Student: A tryptophan stands out on one strand of this site on the abasic site processing protein from Pseudomonadota. We start from a 64-residue minibinder.

Target: MCGRYVTPEQAALEREYGIGPRQSVEQVFRQSYNVAPTDEVPVLRVVREIAGSREVTGMRWGLIPFSAHGQPTAYSTINATIESLETAPTWRGPWRRSQRCVMPCVGFYEWHVNLDGSKQPYFIRPTEDGATFPLAGLWDRSITPSGEVIESCAVITMPANDLLARIHNAKRRMPAILAHQDVDTWLRGTPEQAKAILRAYPSDAMVAWPVSTRVNSTKNNGPDLIQPIDVPPRPLDLFGSADA

Starting binder: MRDRYAIGIDVMRMRDPQGKPFYLIFAEIKPRDAPPDEEPETQIIPAYSRAQLERYLAALEALR

What surrounds that tryptophan?

Tutor: Trp209 belongs to a site made of strands, a helical patch and proline-rich loops. Every residue we discuss above 100 is the target's; the rest, including all mutations, are the binder's. All structures and binding effects here are computed, not measured.

Student: Is isoleucine 44 to phenylalanine predicted to bind better, worse or the same?

Tutor: Far worse. Ile44, on the third strand, nestles against His112, Tyr122 and Ile167. Phenylalanine yields no reliable pose, perhaps because its ring cannot fit there. The starting binder remains the parent, our best design so far.

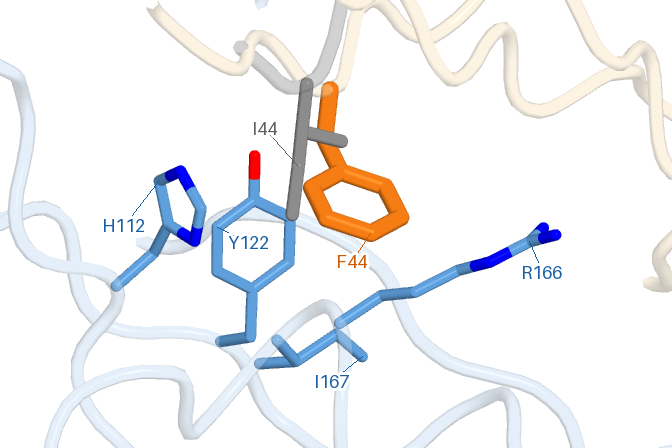
Isoleucine 44 to phenylalanine near His112, Tyr122 and Ile167, with the old side chain gray, the new one orange and target residues blue. Each close-up shows one of several predicted models, with close polar atoms joined by dashes; the text follows the consensus of the predictions, so the two can differ.

Student: Is arginine 2 to proline a predicted gain, loss or neutral?

Tutor: A gain, and the new parent. Neither residue at this loop position keeps contact with the target, so the effect seems indirect. Glu41 gains a salt bridge to Arg234, and Ile44 a backbone hydrogen bond to Tyr122, while the bridges from Glu28 to Arg166 and Glu39 to Arg172 disappear.

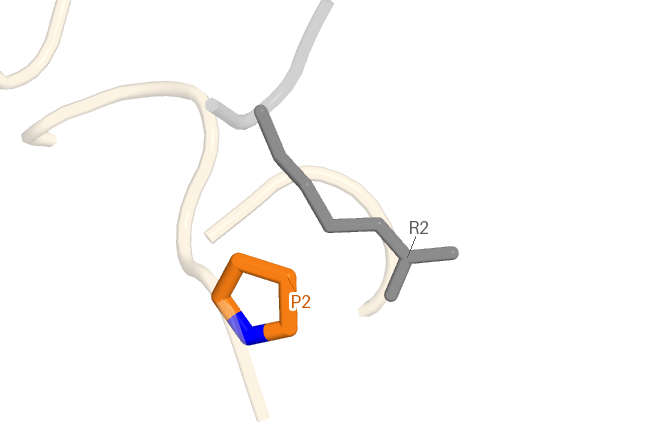
Arginine 2 to proline, with the old binder overlaid on the new pose and no target residue close enough to draw.

Student: Would leucine 63 to serine be preferred over the parent?

Tutor: No, they are predicted to bind alike, so the parent stays. This helix residue only grazes Leu236, and serine only grazes Leu238. The pose shifts and loses those newly gained bonds, but Ile45 and Tyr56 reach Phe239, possibly compensating.

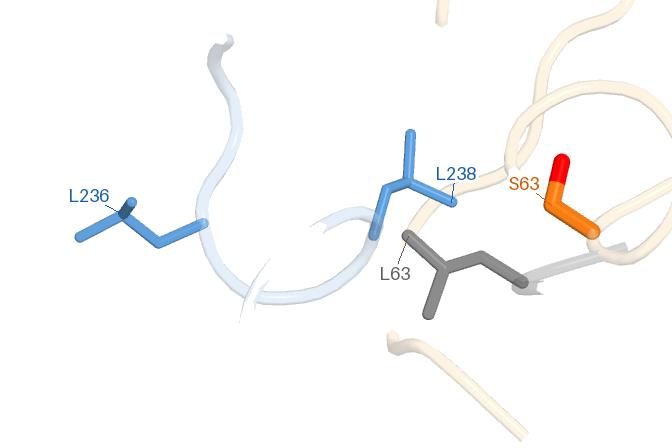
Leucine 63 to serine near Leu236 and Leu238.

Student: Tighter or looser after threonine 42 to valine plus arginine 55 to glutamate?

Tutor: Neither, by prediction, so neither is kept. On the third strand, valine matches threonine's shape, still touches His112 and retains the hydrogen bond to it, which uses the backbone. Position 55, on the helix, has no lasting target contact with either charge.

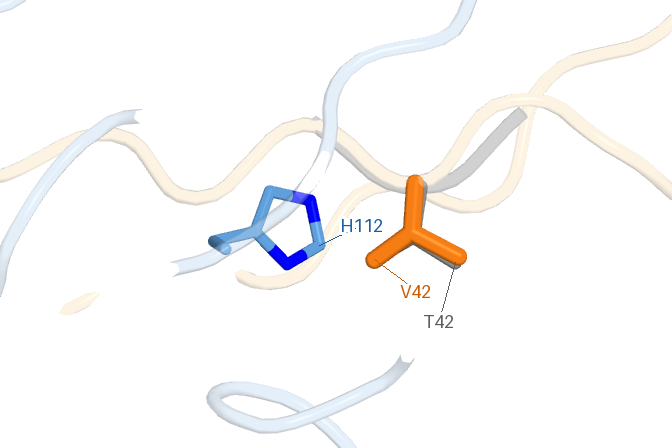
Threonine 42 to valine beside His112.

Student: How do phenylalanine 26 to methionine and glutamate 41 to proline rate together for predicted affinity?

Tutor: Negative, most likely. On the second strand, methionine keeps phenylalanine's contact with Arg166 but loses Leu163. On the third, proline keeps Leu115 but loses Phe239 and the Arg234 salt bridge. Ile44's bond to Tyr122 also goes. Either mutation could be responsible, and both are dropped.

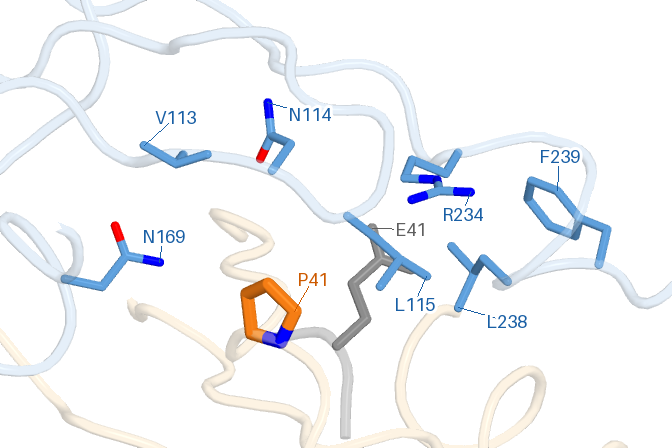
Glutamate 41 to proline near Leu115, Arg234 and Phe239.

Student: With proline 17 to tyrosine and glutamate 41 to valine, does the binder hold on more tightly?

Tutor: Seemingly not; its predicted grip loosens and the parent stays. Loop residue 17 rests on Trp209 either way. Valine keeps Leu115 but loses Phe239 and the Arg234 bridge, and Ile44's bond to Tyr122 goes again. This hints that the charge at 41 matters, though neither design isolates it.

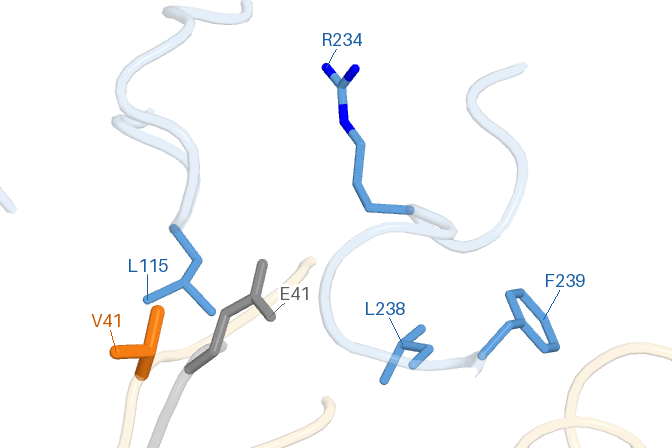
Glutamate 41 to valine near Leu115, Arg234 and Phe239.

Student: Is isoleucine 44 to phenylalanine better, worse or the same on the current parent?

Tutor: Far worse in the prediction, and discarded. Isoleucine here has both its packing and the backbone bond to Tyr122. Phenylalanine again gives no dependable pose, consistent with limited room.

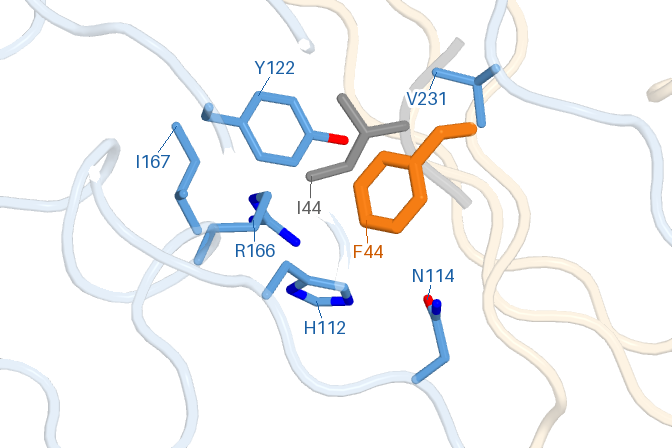
Isoleucine 44 to phenylalanine amid His112, Tyr122 and Ile167.

Student: Gain, loss or neutral for methionine 14 to phenylalanine with glutamate 41 to aspartate?

Tutor: A predicted gain, and both are carried forward. On the first strand, phenylalanine keeps methionine's contacts with Leu163 and Val207 and adds Met206, so a broad ring plausibly suits this nonpolar patch. The shorter aspartate loses Phe239 but retains Leu115 and the Arg234 bridge. We cannot divide the credit.

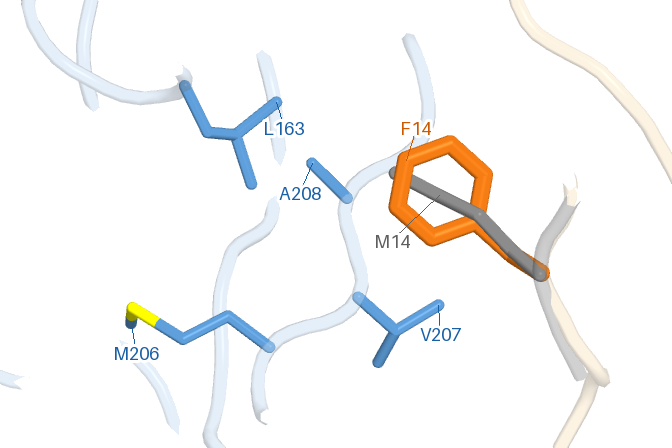
Methionine 14 to phenylalanine near Leu163, Met206 and Val207.

Student: Would threonine 42 to valine with isoleucine 44 to valine be preferred?

Tutor: No, the parent is predicted to bind far better. Val42 keeps the backbone bond to His112 and packs against it. The smaller Val44 loses Ile167 and the bond to Tyr122, and the pose shifts. Valine at 42 is tolerated in an earlier design, so suspicion falls on 44.

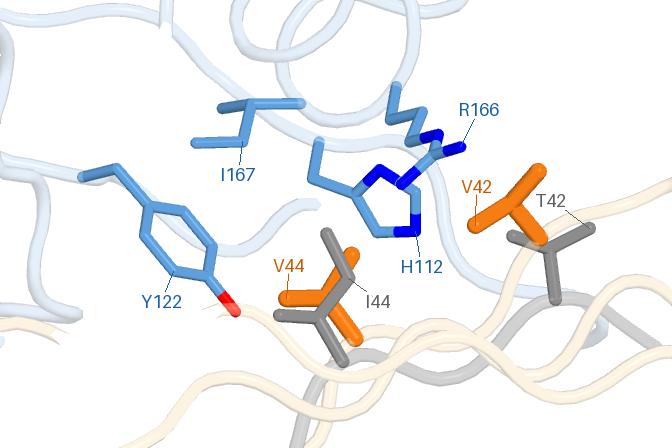
Isoleucine 44 and threonine 42, each to valine, near His112, Tyr122 and Ile167.

Student: Tighter or looser after phenylalanine 14 to isoleucine?

Tutor: Much looser, as modelled, so phenylalanine stays. Isoleucine keeps Val207 and touches Trp209, but gives up Leu163 and Met206, while Phe22 loses Val207. Being nonpolar is apparently insufficient: this branched side chain seems to lack the reach of methionine or phenylalanine.

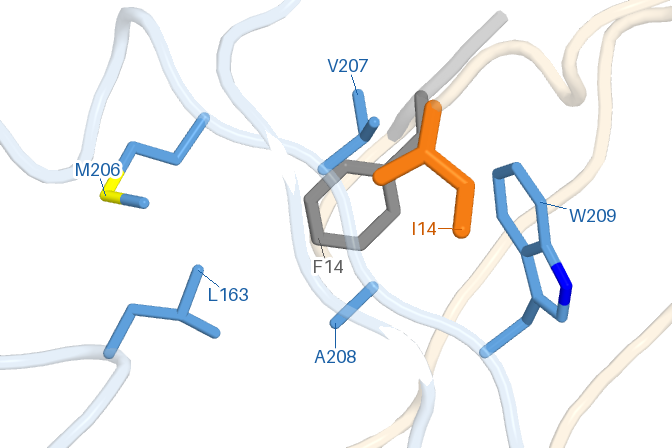
Phenylalanine 14 to isoleucine near Leu163, Met206, Val207 and Trp209.

Student: How would you rate tyrosine 5 to arginine with isoleucine 44 to valine?

Tutor: Negative for predicted affinity, so neither is kept. Tyr5, on the first strand, lies against Leu236; arginine finds no stable partner. Val44 again loses Ile167, and its backbone bond switches from Tyr122 to His112 as the pose moves. Both mutations remove nonpolar packing, so either could contribute.

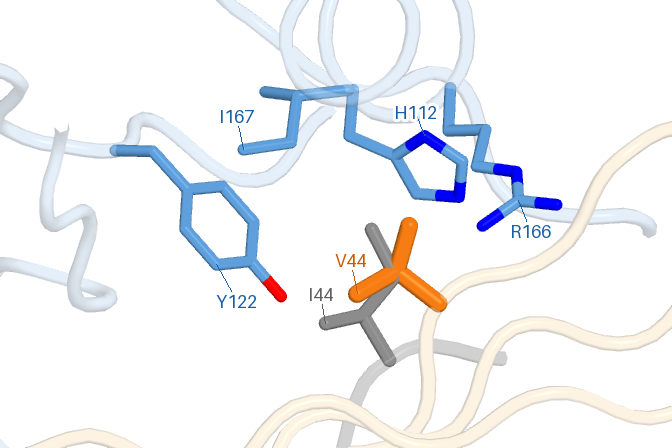
Isoleucine 44 to valine near His112, Tyr122 and Ile167.

Student: Does leucine 63 to asparagine hold on more tightly?

Tutor: Seemingly not; the modelled grip weakens and leucine stays. Asparagine touches Phe239 instead of Leu236, the pose shifts, and Tyr5 and Ile29 also lose Leu236. Serine's earlier tolerance may reflect that parent's fainter Leu236 contact, so this is no general rule against polar residues.

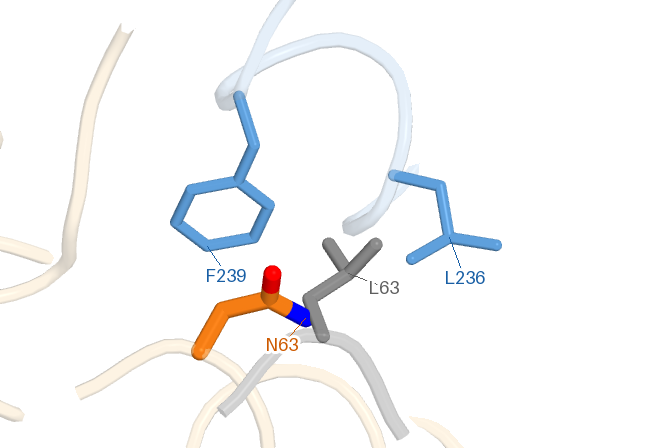
Leucine 63 to asparagine near Leu236 and Phe239.

Student: Is tyrosine 5 to serine better, worse or the same?

Tutor: Predicted to be far worse, and dropped. Small, polar serine loses Leu236. In the shifted pose, Phe14 leaves Leu163 and Met206, and Phe22 leaves Val207. Tyrosine may help seat the whole sheet.

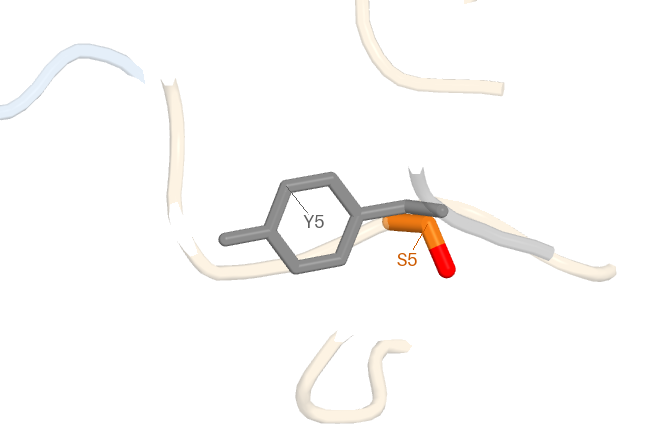
Tyrosine 5 to serine, with the old binder overlaid on the new pose and no target residue within drawing range.

Student: Gain, loss or neutral for tyrosine 5 to arginine plus proline 36 to aspartate?

Tutor: A large predicted loss; the parent stands. Arginine again misses Leu236, and the pose shifts with the same losses at Phe14 and Phe22. Loop position 36 has no persistent contact before or after. That points toward position 5, though the contacts do not clearly explain why arginine fares less badly alongside Val44.

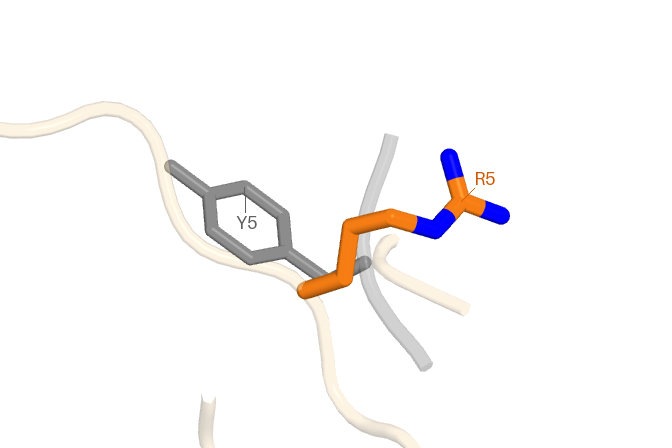
Tyrosine 5 to arginine, with the old binder overlaid on the new pose and no target residue near enough to show.

Student: Would tyrosine 48 to valine be preferred?

Tutor: No, the prediction strongly favors keeping the parent. This loop tyrosine lies against Pro228 and Ile229 and hydrogen bonds to the Ile229 backbone. Valine, short and without a hydroxyl, does neither. Tyr5 and Ile29 also lose Leu236.

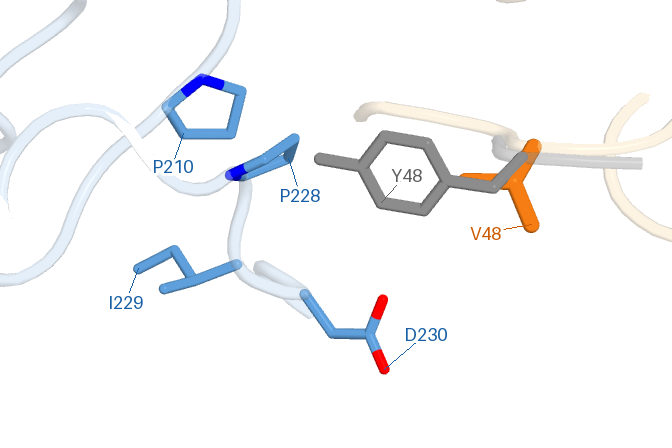
Tyrosine 48 to valine near Pro228 and Ile229.

Student: Tighter or looser after tyrosine 5 to histidine?

Tutor: Much looser, computationally, so tyrosine stays. Histidine loses Leu236, the pose shifts, and Phe14 and Phe22 suffer the same losses as with serine. A smaller, more polar ring is apparently no substitute.

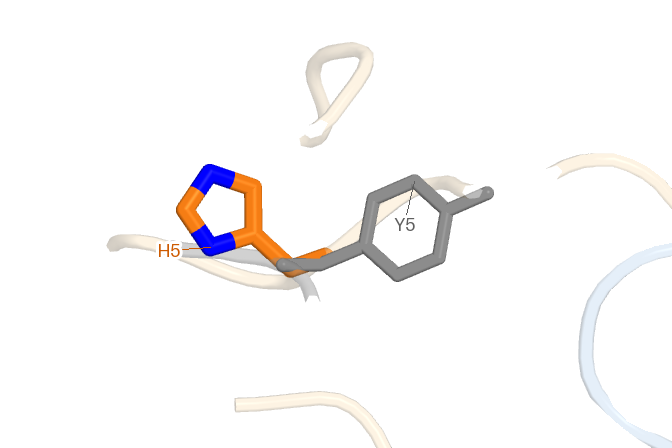
Tyrosine 5 to histidine, with the old binder overlaid on the new pose and no target residue close enough to appear.

Student: Positive, negative or null for aspartate 3 to alanine?

Tutor: Null for predicted affinity, most likely, so the parent stays. Neither side chain at this loop position settles against the target.

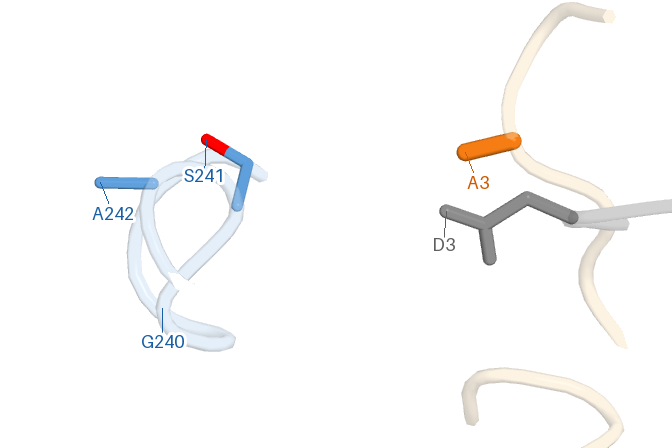
Aspartate 3 to alanine near Gly240, Ser241 and Ala242.

Student: Which design comes out best overall?

Tutor: The one carrying arginine 2 to proline, methionine 14 to phenylalanine and glutamate 41 to aspartate. It is predicted to bind far better than the start, with a confidently modelled interface.

Final binder: MPDRYAIGIDVMRFRDPQGKPFYLIFAEIKPRDAPPDEEPDTQIIPAYSRAQLERYLAALEALR

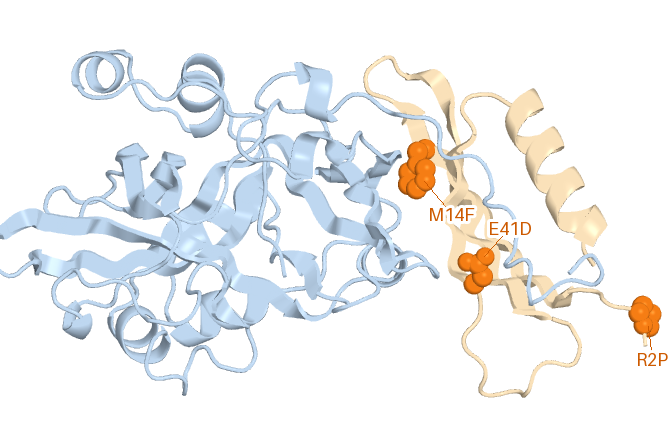
The whole final complex, with the target pale blue, the binder pale orange and side chains that differ from the start as orange spheres.

Student: What does this target want from a binder?

Tutor: The predictions favor closely fitted nonpolar side chains: isoleucine at 44 against His112, Tyr122 and Ile167; phenylalanine at 14 across Leu163, Met206 and Val207; and tyrosine at 5, with Leu63, against Leu236. They also favor tyrosine at 48, for both packing and its bond to Ile229, and proline at 2, seemingly indirectly. An acid at 41 facing Arg234 looks helpful, though it is never changed alone.

Backbone bonds from 42 and 44 hold the third strand to His112 and Tyr122. Asp10 pairs with Arg166 and Phe22 covers Val207 and Trp209, but neither is varied. The side chains at 3, 42 and 55 appear forgiving.

The predictions argue against phenylalanine and probably valine at 44, isoleucine at 14, valine at 48, asparagine at 63, and small or more polar replacements for Tyr5.